# Design review: a minibinder for an HTH cro/C1-type domain

Target, a bacterial HTH cro/C1-type domain-containing protein: MIDYSPLWETMKKKNISQYQLLKQGIDNKTLNRLKNNKNITVLTLLKLCEILDCTPNDIIYTKNKVLSV

Starting binder, 85 residues: GLSPREQILAEARKAAKIFFQIFLMAVAPNPAPPGSSPAEQRRNRARVWRMFLAMVRREGEGIGMQPALLRNIRRELRRLHRALN

The site is a largely hydrophobic surface formed by target V42, L43, L45, L46 and C49, continuing past P56 and I60 toward the C-terminal tail. Binder helix 1 lays I18, F19, I22 and M25 along it, while helix 2 brings M55, E59 and I63 to the end around target V42 and L43. All structures and binding changes described here come from a computational model assessing predicted interfaces, not from measurement. Each round modifies the template, meaning the best design so far.

## Around target V42, L43 and L46

Round 1 makes the substitution E59M in binder helix 2. The glutamate rests against target T41, V42 and L43 and hydrogen-bonds to the backbone of the latter two. The variant is predicted to engage the target less strongly than the template does. No reliable pose emerges, plausibly because methionine cannot replace a carboxylate as a partner for the exposed amides at the start of a target helix.

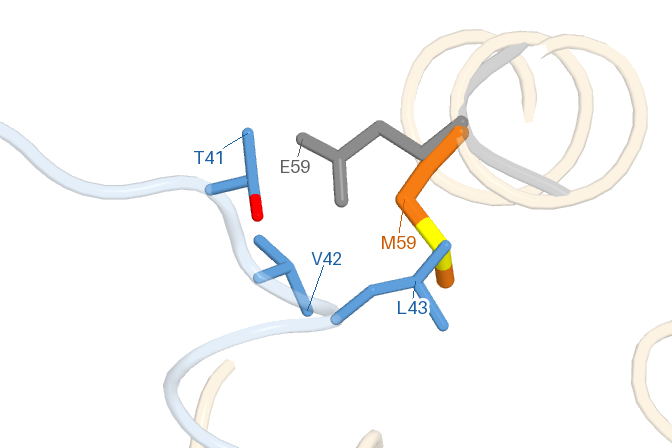
E59M laid onto the template's pose, with the old side chain gray, the new one orange, and target T41, V42 and L43 blue. Only one of the repeated predictions is pictured each time, with dashes for its possible hydrogen bonds; a bond that most other predictions lack is treated as absent in the text.

Round 2 tries M65I at a binder loop residue that grazes target L43. With isoleucine installed, the design is expected to be an inferior binder. Its placement is uncertain, so the contacts offer no explanation, though a β-branched residue may suit this loop poorly.

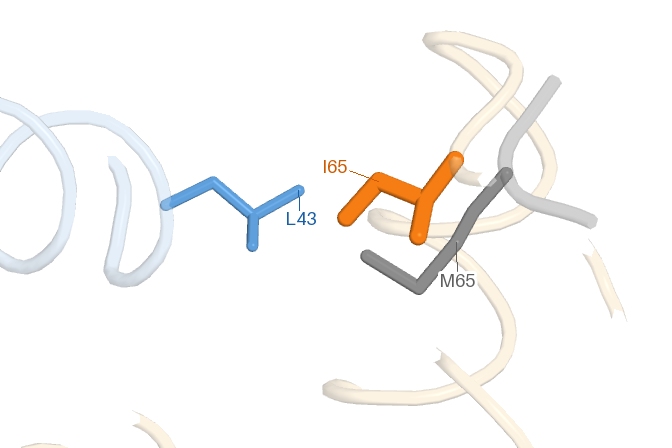
M65I beside target L43.

Round 3 pairs A15Q with I22K in helix 1. Binder A15 brushes target L46, and I22 sits against target V42, L45 and P56. Relative to the template, the pair lowers predicted affinity. The model settles on no dependable pose. Burying lysine's charge among nonpolar residues is a likely cause, but neither substitution is tested alone.

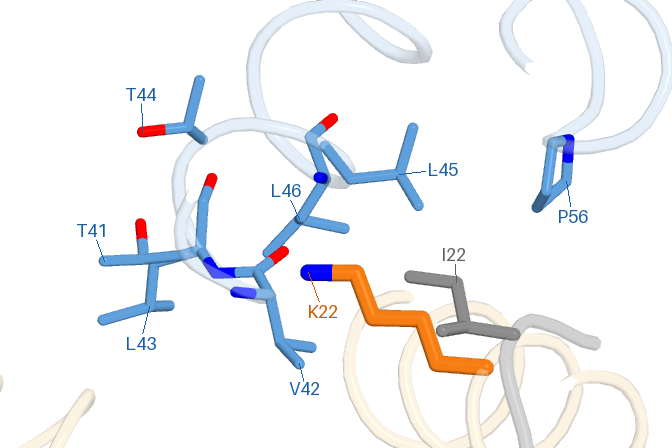
I22K laid onto the template's pose, near target residues including V42, L45 and P56.

Round 4 makes F19W, where the binder's phenylalanine contacts target V42, L43 and L46. This variant engages the target less strongly than the template in the model. It cannot be placed with confidence, and the larger ring may crowd the target helix.

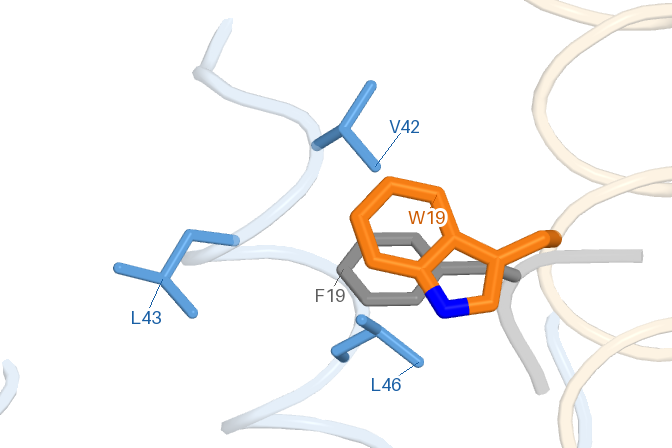
F19W with target V42, L43 and L46.

Round 5 introduces M55T in helix 2, replacing a methionine that leans on target V42. With threonine here, the design is predicted to be a superior binder, and it becomes the template. The threonine only skims V42, while binder M25 and P29 lose contact with target T62 and N64, respectively. These losses do not explain the gain, though a shorter side chain may let helix 2 settle more comfortably.

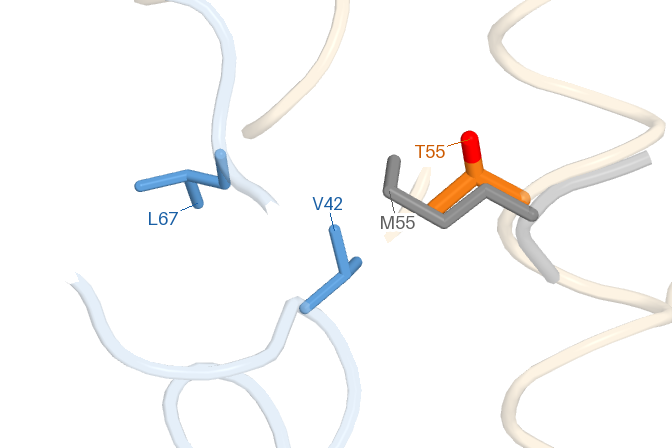
M55T with target V42 and L67.

Round 6 makes F19M, replacing the ring that lies across target V42, L43 and L46. The substitution raises computed affinity greatly and is carried forward. Methionine keeps only the L46 contact, and binder M65 now rests on target L43. Taken with F19W, this suggests that a slimmer, flexible side chain fits here better than an aromatic one.

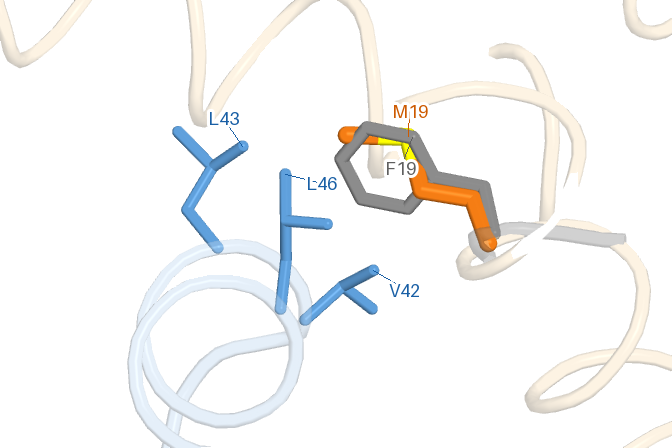
F19M with target V42, L43 and L46.

## The target's tail and the binder's outlying positions

Round 7 places P29S at the end of binder helix 1, where the proline has no persistent target contact in the current template. The variant is predicted to engage the target more strongly and becomes the template. Serine hydrogen-bonds to target T62, binder I22 picks up target V42, and binder M25 loses target N57. The benefit could come from the new bond or from relieving proline's constraint on the helix.

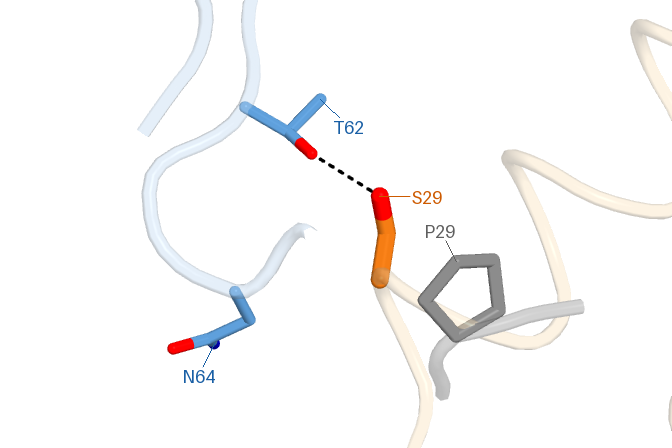
P29S near target T62 and N64, with the old binder laid onto the new pose.

Round 8 tests N72L at a helix 3 position with no lasting target contact. With leucine installed, the design is expected to be an equivalent binder, so the template stands. Leucine also stays clear of the target, which probably explains the indifference.

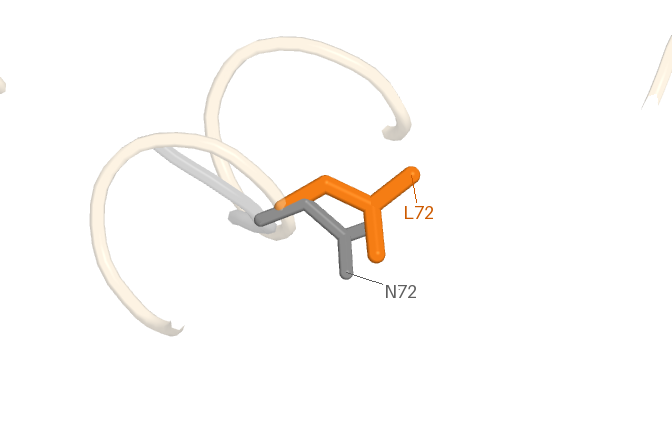
N72L, with no target residue near enough to draw.

Round 9 makes S29A, removing the binder hydroxyl that bonds to target T62. Predicted affinity stays near the template's baseline, and serine is retained. Alanine makes only glancing contact with T62. The gain in round 7 therefore seems to owe more to removing proline than to the hydrogen bond.

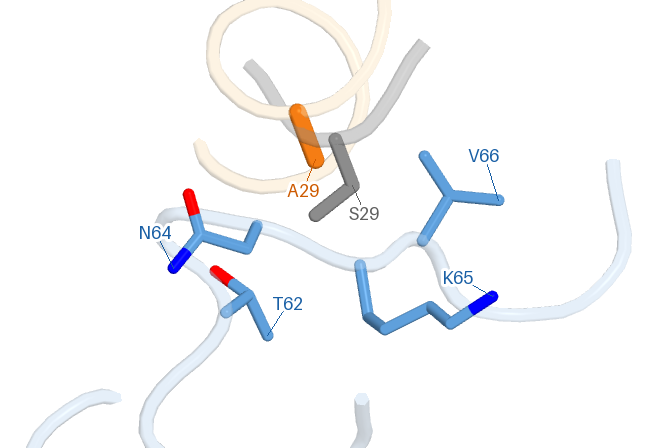
S29A with target T62, N64, K65 and V66.

Round 10 puts R50P into binder helix 2, where the arginine has no regular target partner. The variant is modelled as engaging the target about as strongly as the template, and it is not kept. Proline finds no partner either. It usually strains a helix, so this result is no assurance about folding stability.

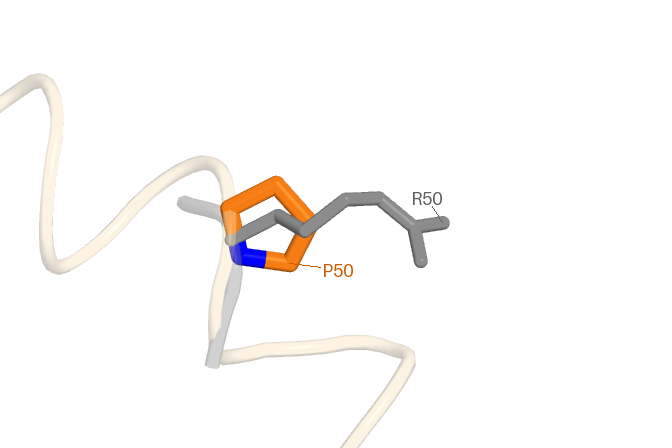
R50P, with no target residue within drawing range.

## Target P56 and the T41–L43 turn

Round 11 makes Q21L in helix 1, where glutamine lies against target P56. With leucine in place, the design is predicted to be a comparable binder, and the template is unchanged. Leucine reaches target T55 and V69 as well as P56, but these contacts may be too peripheral to matter.

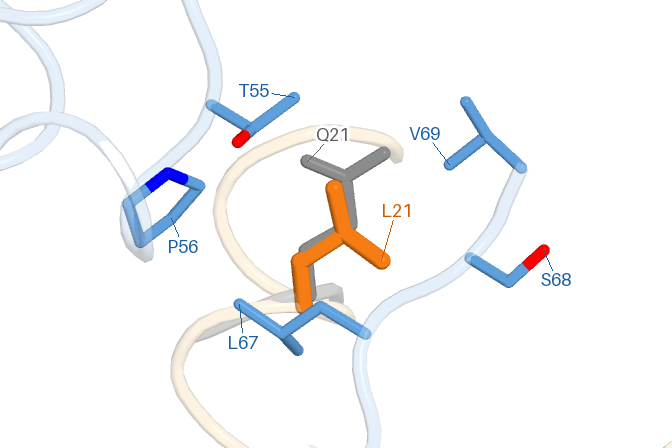
Q21L among target T55, P56, L67, S68 and V69.

Round 12 tries E59L at the binder glutamate that touches target T41 and bonds to the backbone of V42 and L43. Against the template, it lowers predicted affinity sharply. No trustworthy pose remains. As with methionine, the likely reason is that a nonpolar side chain leaves those backbone amides unsatisfied.

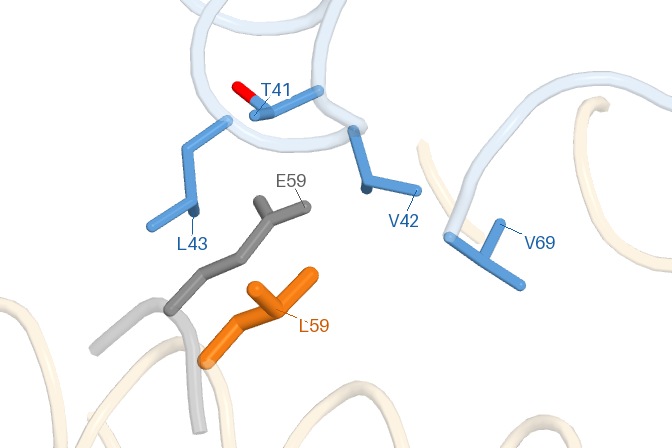
E59L with target T41, V42, L43 and V69.

Round 13 makes E59D, shortening the same glutamate at target T41, V42 and L43 by one carbon. The variant is predicted to engage the target far less strongly than the template. Aspartate touches only L43 and makes neither hydrogen bond, although binder M19 gains contact with target L43. Charge alone appears insufficient, since the carboxylate must also reach the backbone.

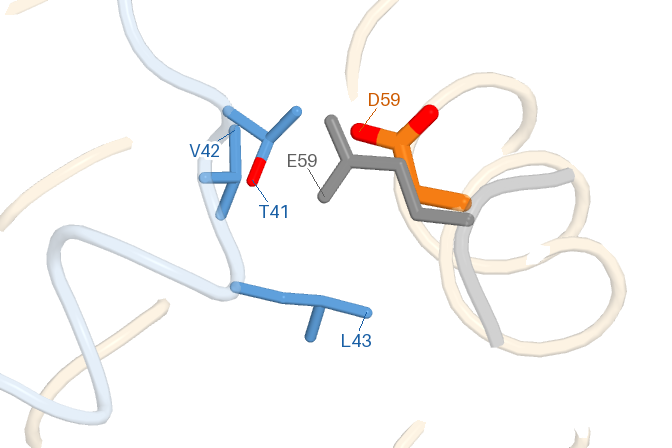
E59D with target T41, V42 and L43.

Round 14 combines I8L and Q21E in helix 1. Binder I8 has no stable target contact, while Q21 meets target P56. With both installed, the design is expected to be an equivalent binder, and neither is adopted. Binder L8 stays off the interface and E21 still meets P56, suggesting that this contact tolerates a charge.

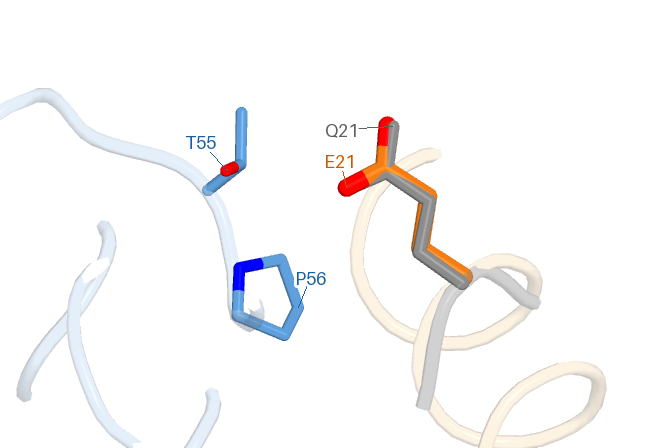
Q21E beside target T55 and P56.

## Along binder helix 1 and its neighbours

Round 15 combines A15K and M19L, at two binder positions that both rest on target L46 in the template. Together they raise predicted affinity, and both are carried forward. Each keeps its L46 contact, and K15 adds a salt bridge to target E50. Binder I22 also gains target L46, while binder M65 loses target L43. The charge pair and a snugger fit around L46 are both plausible causes, and their shares cannot be separated.

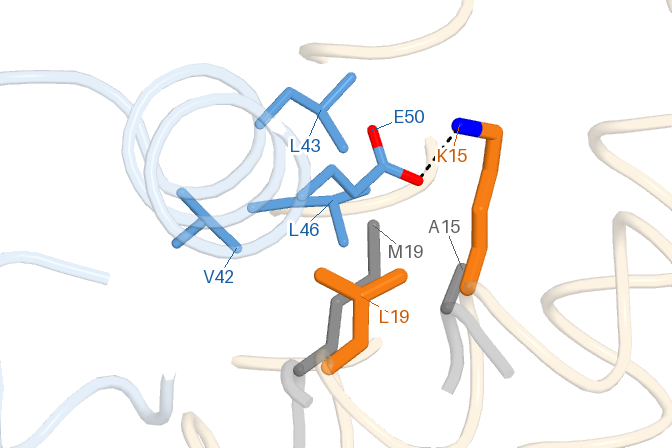
A15K and M19L with target V42, L43, L46 and E50.

Round 16 makes N30I in the loop after helix 1, where asparagine contacts target V66. In the model, the variant engages the target about as strongly as the template, which stays. Isoleucine holds no consistent contact, and the bond from binder S29 to target T62 disappears, again suggesting that these tail contacts contribute little.

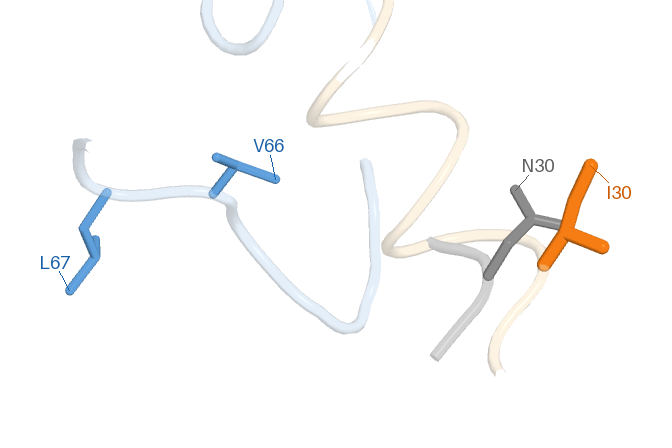
N30I near target V66 and L67.

Round 17 pairs Q21I with M51A. Binder Q21 touches target P56, while M51 in helix 2 has no settled contact. The pair keeps computed affinity near baseline and is not retained. Binder I21 keeps P56, A51 meets target V69, and I18 gains P56. Meanwhile, binder I22, M25 and N30 lose target L46, I60 and V66, respectively, so the changes may offset each other.

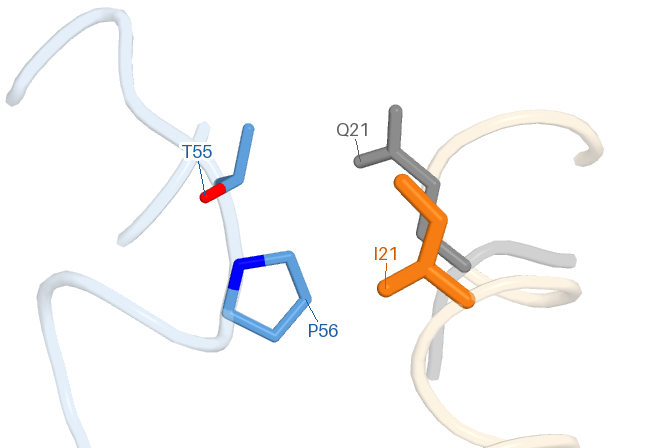
Q21I beside target T55 and P56.

## The whole interface

The best design is the round 15 variant, which differs from the start by A15K, F19L, P29S and M55T. It is predicted to bind far better than the starting binder, and its interface is modelled with confidence.

Its sequence is: GLSPREQILAEARKKAKILFQIFLMAVASNPAPPGSSPAEQRRNRARVWRMFLATVRREGEGIGMQPALLRNIRRELRRLHRALN

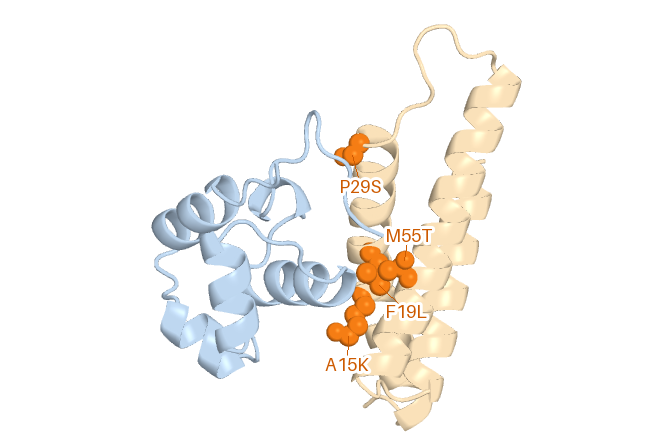
The final complex, with the target pale blue, the binder pale orange, and side chains that differ from the start as orange spheres.

The predictions most clearly favor glutamate at binder position 59, where it reaches the backbone of target V42 and L43. Methionine, leucine and even aspartate all fare worse.

They also favor an aliphatic face on helix 1, with binder I18, L19, I22 and M25 covering the target from V42 and L46 to P56 and I60. Position 19 suits methionine, or leucine alongside a K15 that pairs with target E50. On binder helix 2, F52 and T55 meet target V42 and I63 meets target L43, with threonine preferred over methionine at 55. Binder position 29 takes serine or alanine, while position 21 accepts polar and nonpolar side chains alike.

In the binder, the predictions argue against aromatic bulk at 19, proline at 29, isoleucine at 65 and, less certainly, a buried charge at 22.